# Fitting a nanobody to a DUF6673 protein

The surface this nanobody covers is made of several helices and a stretch of loop, with a mix of aromatic, aliphatic, polar and charged side chains. It belongs to our target, a DUF6673 domain-containing protein from Eubacteriales.

The target sequence, possibly one domain of the protein: MLKIREYEFDFDISAPGDLEKYLHSCEVMAEKEKLAPKMPTDVQDPQYMQDYYKWLSAYCKILTDWIDDVLGDGACNKLLGPKTSLSGLMNVYDDISEAATAQGNAIGQHIRKYMPNRATRRKVKVQK

The starting nanobody: EVQLVESGGGLVQAGGSLRLSCVASGITIRNHGMAWYRQPPGNERDWVATIFGRRTQYADSVKGRFTVSRDNAKNTLYLQMNSLEPEDTATYYCWDLFNFIWGQGTLVTVSS

Predicted structure:
């Protein structure tokens, strides 16, 4: 079980199905980020706010999709409600990533405990 | 009320280093996109660097020389500036991407 805020989700990085879903969701997110509008940098451009909204909308959707992909349909709405903000989504993303990393680190420690041979002690950790 | 306060500016010789700080209040800096801009004398504000989540981006003119970072415990944004050139002379501003708030600025002067 993975605890995010006041809620628990049936997610365990040591479960092959959940690990596969997590890794795939991260790949999908990376590809979506490559195609997303660029964040505008010229605050004096008359188009700045229009481009900012395009960037903001794209990133909110990318994060919402990732949260639901990892934790299951409706997870983002359960955690944040129907009205989301980029800062709220980023907080939930960080919370999930940290929890999954903690589970992955525990797996690596467990493997080393049962496999003391140096050749088998490669780190088994969830990468950020 | 969101406030951003820059410090660490000063006079430095070309080739030198300087670290700027931006202390935030009224927001938790971990949860925001933050940026550094600079305004050379008599010119417009130019983008320098952005930190957003775990991502950083830099203007081409500062890439490899400047590093943006933050300390969440101190609620402070940093800009490490190395290999400074006279063209880096400007007032440097901290910017909150989510609230559209500027700091008051800190002056950096790079002498030949």
């Amino acid at each position: 079980m993975l605890k995010i805020r006041e809620y628990e989700f049936d997610f365990d990085i040591s479960a092959p199905g959940d690990l596969e879903k997590y890794l795939h969701s991260c790949e999908v997110m990376a590809e979506k980020e490559k195609l997303a509008p660029k964040m505008p940098t010229d605050v004096q451009d008359p188009q700045y706010m229009q481009d900012y909204y395009k960037w903001l909308s794209a990133y909110c959707k990318i994060l919402t999709d990732w949260i639901d992909d990892v934790l299951g349909d409706g997870a983002c709405n359960k955690l944040l409600g129907p009205k989301t903000s980029l800062s709220g989504l980023m907080n939930v993303y960080d919370d999930i990533s940290e929890a999954a990393t903690a589970q992955g680190n525990a797996i690596g420690q467990h493997i080393r405990k049962y496999m003391p041979n140096r050749a088998t002690r490669r780190k088994v950790k969830v990468q950020k | 009320e969101v406030q951003l306060v820059e410090s660490g500016g000063g006079l430095v010789q070309a080739g030198g280093s300087l670290r700027l700080s931006c202390v935030a209040s009224g927001i938790t800096i971990r949860n925001h996109g933050m940026a550094w801009y600079r305004q050379p004398p008599g010119n417009e504000r130019d983008w320098v660097a952005t930190i957003f989540g775990r991502r950083t981006q830099y203007a081409d003119s500062v890439k490899g020389r400047f590093t943006v970072s933050r300390d969440n415990a101190k609620n402070t944004l940093y800009l490490q500036m190395n290999s400074l050139e006279p063209e880096d002379t400007a007032t440097y501003y901290c910017w909150d991407l989510f609230n559209f708030i500027w700091g008051q600025g800190t002056l950096v002067t790079v002498s030949s």

Structures and outcomes here are all model predictions, so experiments might show something different. Numbering runs sequentially along each chain rather than by an antibody scheme. Target residues are always called that, and all others are the binder's.

At the start, R30 in the first binding loop (CDR1) pairs with target D94, D95 and E98. F52 in CDR2 sits against target W55, Y59, L86 and M90, while CDR3 makes contact through L97, F98 and F100. Each mutant is made from the best design so far, the working design, and compared with it.

## 1. What do R30Y, N31L, R54S and F100T do together?

Prediction: The mutant ranks far worse. The model cannot place it reliably, so its new contacts are unknown. The edits remove the arginines that pair with target D94 and its acidic neighbours, the asparagine against target N91, and the ring on target M49 and Y52. Any of these losses could matter.

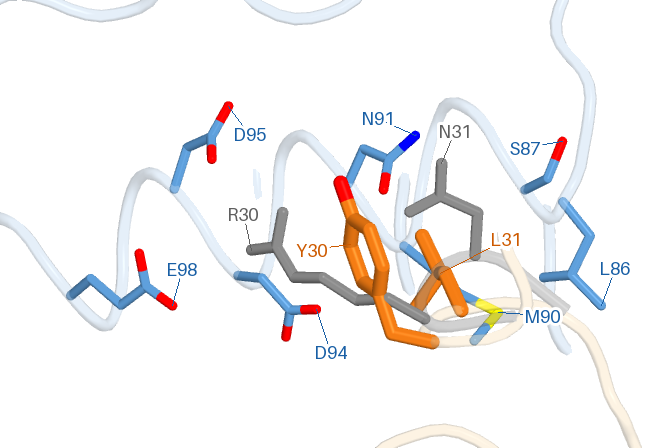
R30Y and N31L overlaid on the earlier pose near target N91, D94, D95 and E98, with old side chains gray, new ones orange and target residues blue. Throughout, dashed lines are the polar contacts of just the one model drawn; only those that persist from model to model count as bonds in the text.

## 2. How does R30Y fare with T50V, W95L and F100V?

Prediction: Binding is far less likely by the model, and again no trustworthy pose emerges. Besides losing the charge of R30, the mutant alters T50 beside target M39 and shrinks the CDR3 aromatics that meet target V43, M49 and Y52. The starting design stays.

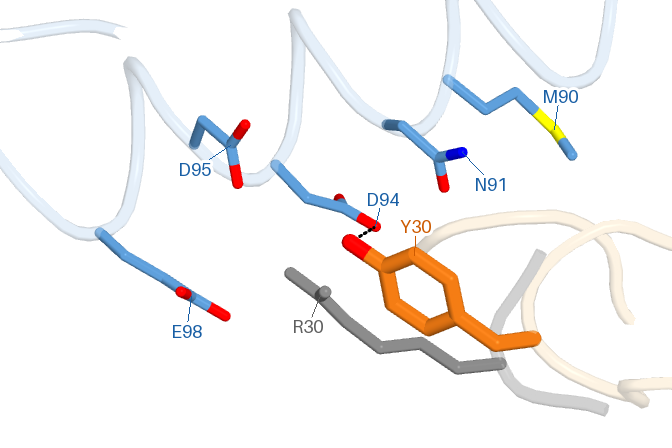
R30Y near target N91, D94, D95 and E98.

## 3. What happens with N31G and F52L?

Prediction: This pair ranks better and enters the working design. N31 rested against target N91, whereas G31 makes a backbone hydrogen bond to target S87. L52 holds on to target W55 and Y59 but lets go of target L86 and M90. Glycine may let CDR1 settle closer, though neither edit is tested alone.

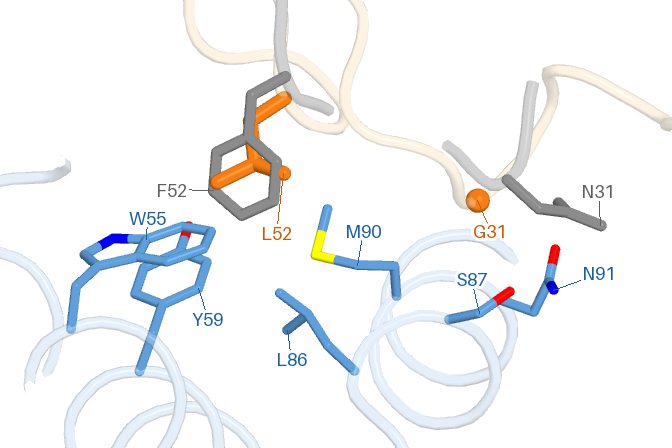
F52L and N31G with target W55, Y59, S87 and N91.

## 4. What about G31T, G53S, R55I and L97M?

Prediction: The combination ranks worse. T31 trades the hydrogen bond to target S87 for contact with target N91, and S53 only grazes the surface. I55 leans on target Y59, leaving R54 to pair with target E33. M97 keeps the backbone bond to target Y52 and reaches target W55. Losing the glycine at 31 is one plausible cost.

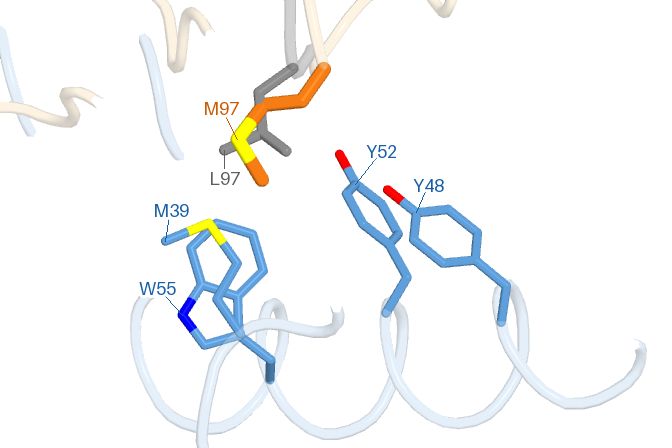
L97M among target M39, Y48, Y52 and W55.

## 5. Where do R30Y and R54K leave the design?

Prediction: It is less likely to bind, by the model. R30 hydrogen-bonded to target N91 and formed salt bridges with target D95 and E98, but neutral Y30 merely brushes target N91. K54 in CDR2 settles against target D94, which apparently does not make up for the lost charge pairing.

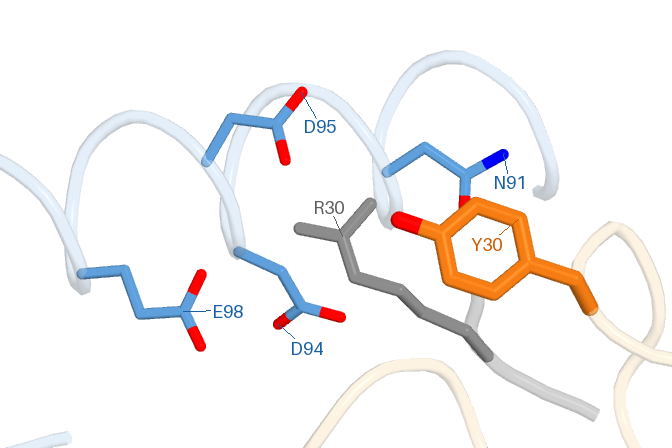
R30Y beside target N91, D94, D95 and E98.

## 6. What comes of R30V with G53R?

Prediction: The ranking is far worse. V30 has no lasting contact with the target. R53 in CDR2 lies against target M90, hydrogen-bonds to target N91 and pairs with target D94. This suggests that a nearby arginine cannot simply stand in for R30, although R53 may carry its own cost.

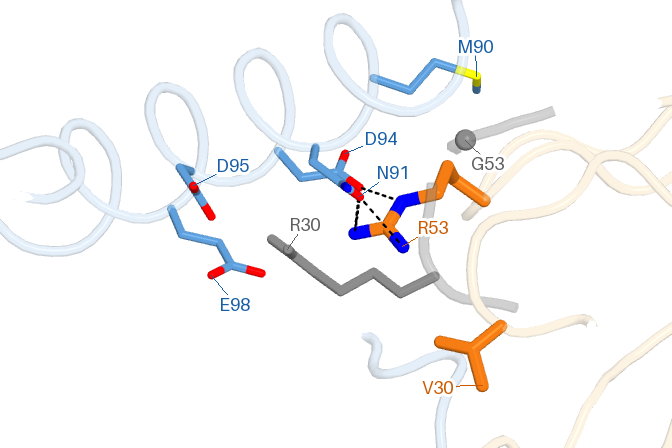
G53R and R30V with target M90, N91, D94, D95 and E98.

## 7. How do R30Y and R55W compare?

Prediction: Together they rank far worse. Y30 touches target N91 and hydrogen-bonds to target D94, but the salt bridges are gone. W55 gives up the pairing with target E33 and only skims target Y59. Removing positive charge at both acidic sites is a likely reason.

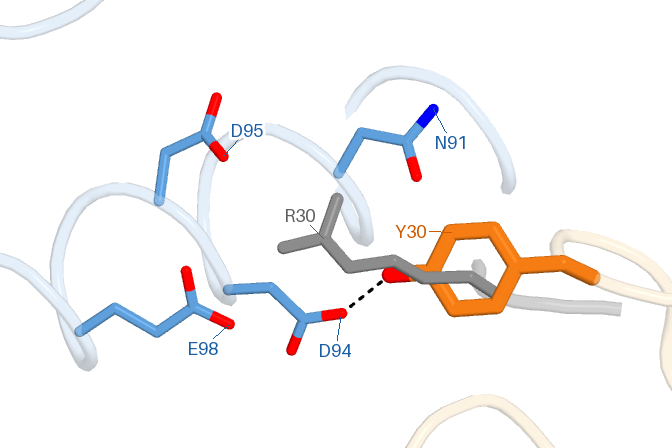
R30Y facing target N91, D94, D95 and E98.

## 8. What does N99S do?

Prediction: The ranking is about the same, and N99 stays. Neither asparagine nor serine at this CDR3 position holds a steady contact, which fits a position with little role at the interface. Elsewhere, W95 gains packing with target Y48 while L97 loses it with target Y52.

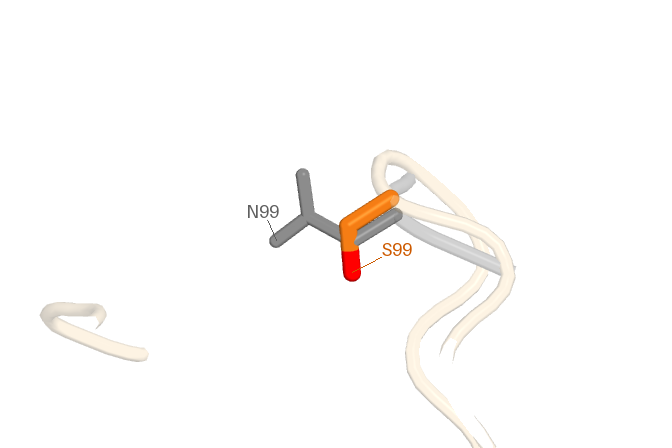
N99S, with no target residue close enough to draw.

## 9. What follows from R30K, T50S, R55K and L97K?

Prediction: The model finds this mutant far less likely to bind and gives no dependable pose. Lysine preserves the charge at 30 and 55, but lacks arginine's broad hydrogen-bonding tip. K97 puts a charge where leucine met target M39 and Y52, and S50 trims another neighbour of target M39. These effects cannot be separated.

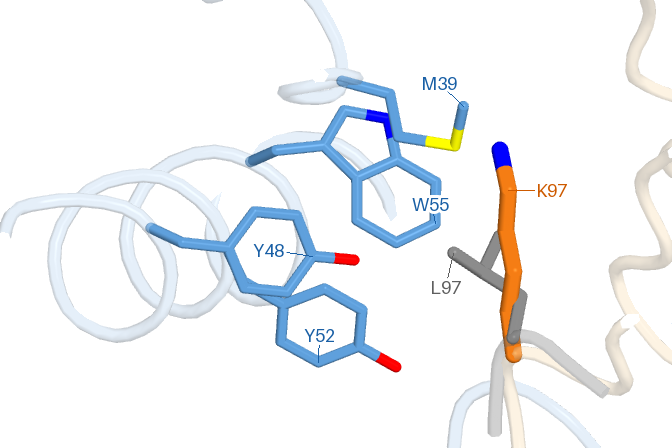
L97K overlaid on the earlier pose, near target M39, Y48, Y52 and W55.

## 10. What is the effect of G53Y?

Prediction: It ranks better and is carried forward. Glycine scarcely reached target M90. Tyrosine nestles among target M29, Y59, L63, M90 and Y93, and hydrogen-bonds to target E33. As the only edit, it earns the credit, probably because its ring fills a hydrophobic pocket while its hydroxyl finds a polar partner.

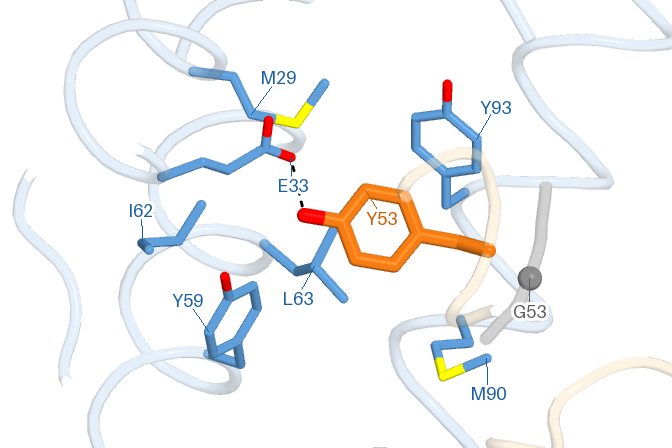
G53Y with target M29, E33, Y59, L63, M90 and Y93.

## 11. How does L97V fare?

Prediction: The mutant is roughly level with the working design, which keeps L97. Valine makes the same contacts with target M39 and W55 and the same backbone hydrogen bond to target Y52. A shorter hydrophobic side chain seems sufficient here.

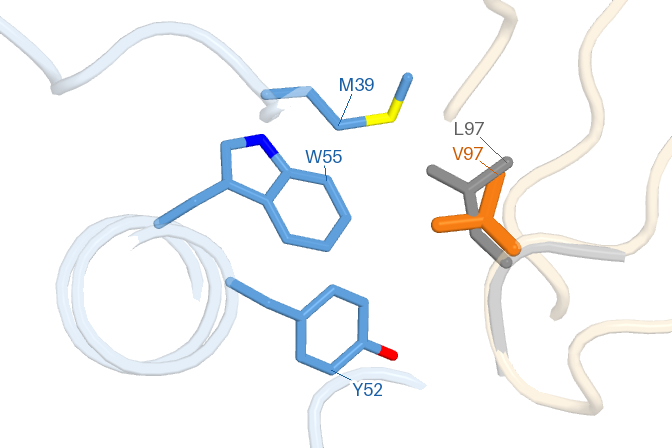
L97V beside target M39, Y52 and W55.

## 12. What about L52F, R55I, L97V and N99T?

Prediction: Binding is more likely by the model, and all four edits join the working design. F52 touches target W55, Y59 and M90, as leucine did. I55 stays against target E33 and replaces a hydrogen bond to target Y59 with packing. V97 adds packing against target Y52, and T99 has no steady partner.

A snugger hydrophobic fit may explain the gain, but no single edit can claim it. R55I also appeared in mutant 4, which ranked worse, and L97V alone changed little.

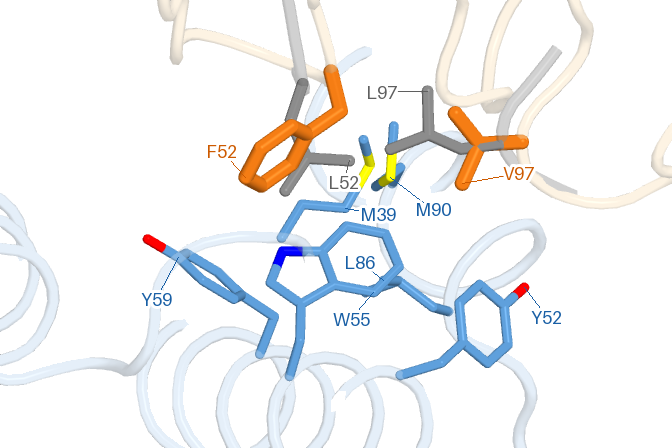
L52F and L97V with target M39, Y52, W55, Y59 and M90.

## 13. What happens with T50I, W95F, F98Y and F100I?

Prediction: This set ranks far worse. I50 and Y98 keep their predecessors' partners, but F95 loses target V43, and I100 leaves target Y52 and hardly reaches target M49. The bond from G31 to target S87 also disappears. Shrinking the side chains at 95 and 100 may loosen CDR3's hold.

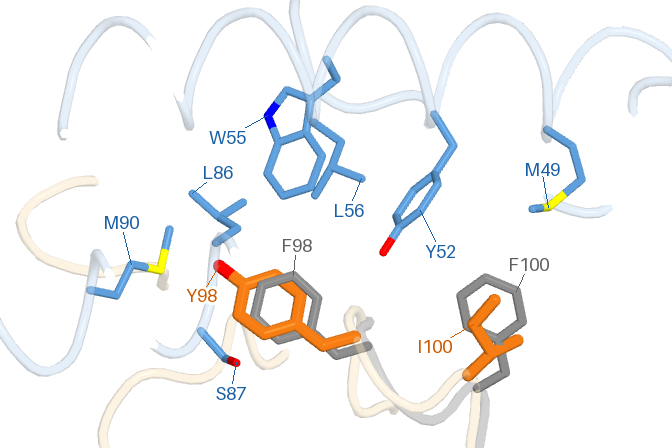
F98Y and F100I with target M49, Y52, W55, L86, S87 and M90.

## 14. What does G31R do?

Prediction: The mutant ranks worse. R31 retains the backbone hydrogen bond to target S87 and adds contact with target N91, so the contacts do not explain the drop. CDR1 may benefit from glycine's small size or backbone freedom, an idea consistent with mutants 3 and 4.

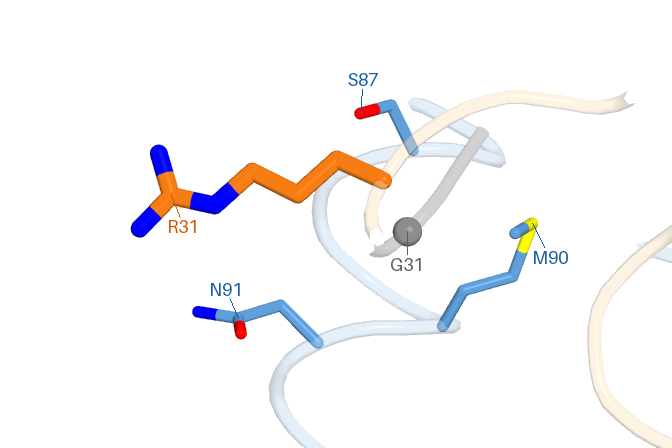
G31R near target S87, M90 and N91.

## 15. How do R30K and I55L compare?

Prediction: The pair is less likely to bind, by the model. L55 meets target E33 and Y59 just as isoleucine did. K30 pairs with target D95 and has a backbone hydrogen bond with target N91, but loses the salt bridges to target D94 and E98. Arginine's shape probably matters as well as its charge, though I55L may contribute.

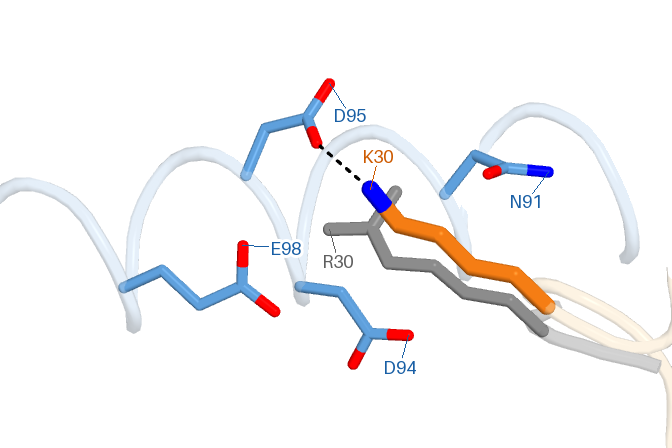
R30K with target N91, D94, D95 and E98.

## 16. What is the effect of F100I?

Prediction: It ranks worse, so F100 stays. The ring lay against target M49 and Y52, whereas isoleucine finds no stable contact. Nearby, V97 loses its backbone bond to target Y52 and its packing with target W55. The phenylalanine seems to help seat the neighbouring part of CDR3.

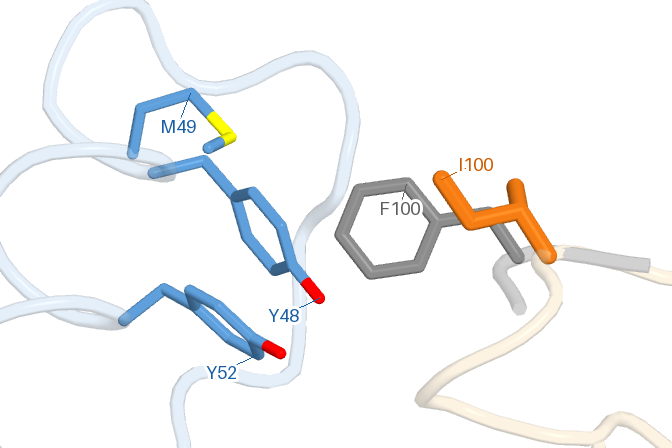
F100I near target Y48, M49 and Y52.

## What does this target want from a binder?

The best design overall is mutant 12, which ranks far better than the start and has a confidently predicted interface. It carries N31G, G53Y, R55I, L97V and N99T, with position 52 back to phenylalanine.

Its sequence: EVQLVESGGGLVQAGGSLRLSCVASGITIRGHGMAWYRQPPGNERDWVATIFYRITQYADSVKGRFTVSRDNAKNTLYLQMNSLEPEDTATYYCWDVFTFIWGQGTLVTVSS

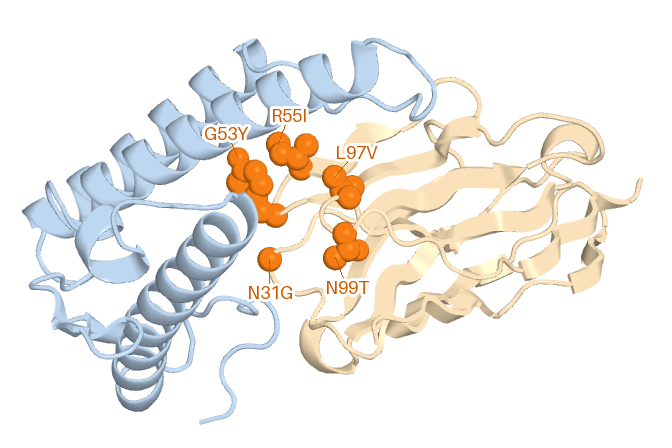
The final complex, with the target pale blue, the binder pale orange and side chains that differ from the start as orange spheres.

In CDR1, the predictions favor arginine at 30, spanning target D94, D95 and E98, and glycine at 31, bonded through its backbone to target S87. In CDR2, they favor tyrosine at 53 for the pocket around target Y59, L63, M90 and Y93. Beside it, phenylalanine or leucine serves at 52, and the best design has isoleucine at 55 while R54 pairs with target E33.

In CDR3, they favor valine or leucine at 97 and phenylalanine at 100, around target M39, M49 and Y52. W95 and F98 extend the hydrophobic contact, and Y37, W47 and T50 meet the target's loop. Position 99 appears tolerant of small polar residues.

The predictions argue against replacing R30: every mutant that does so ranks worse, although each also carries other edits. Single edits count against arginine at 31 and isoleucine at 100, and combined edits suggest caution about a charge at 97 or a smaller side chain at 95.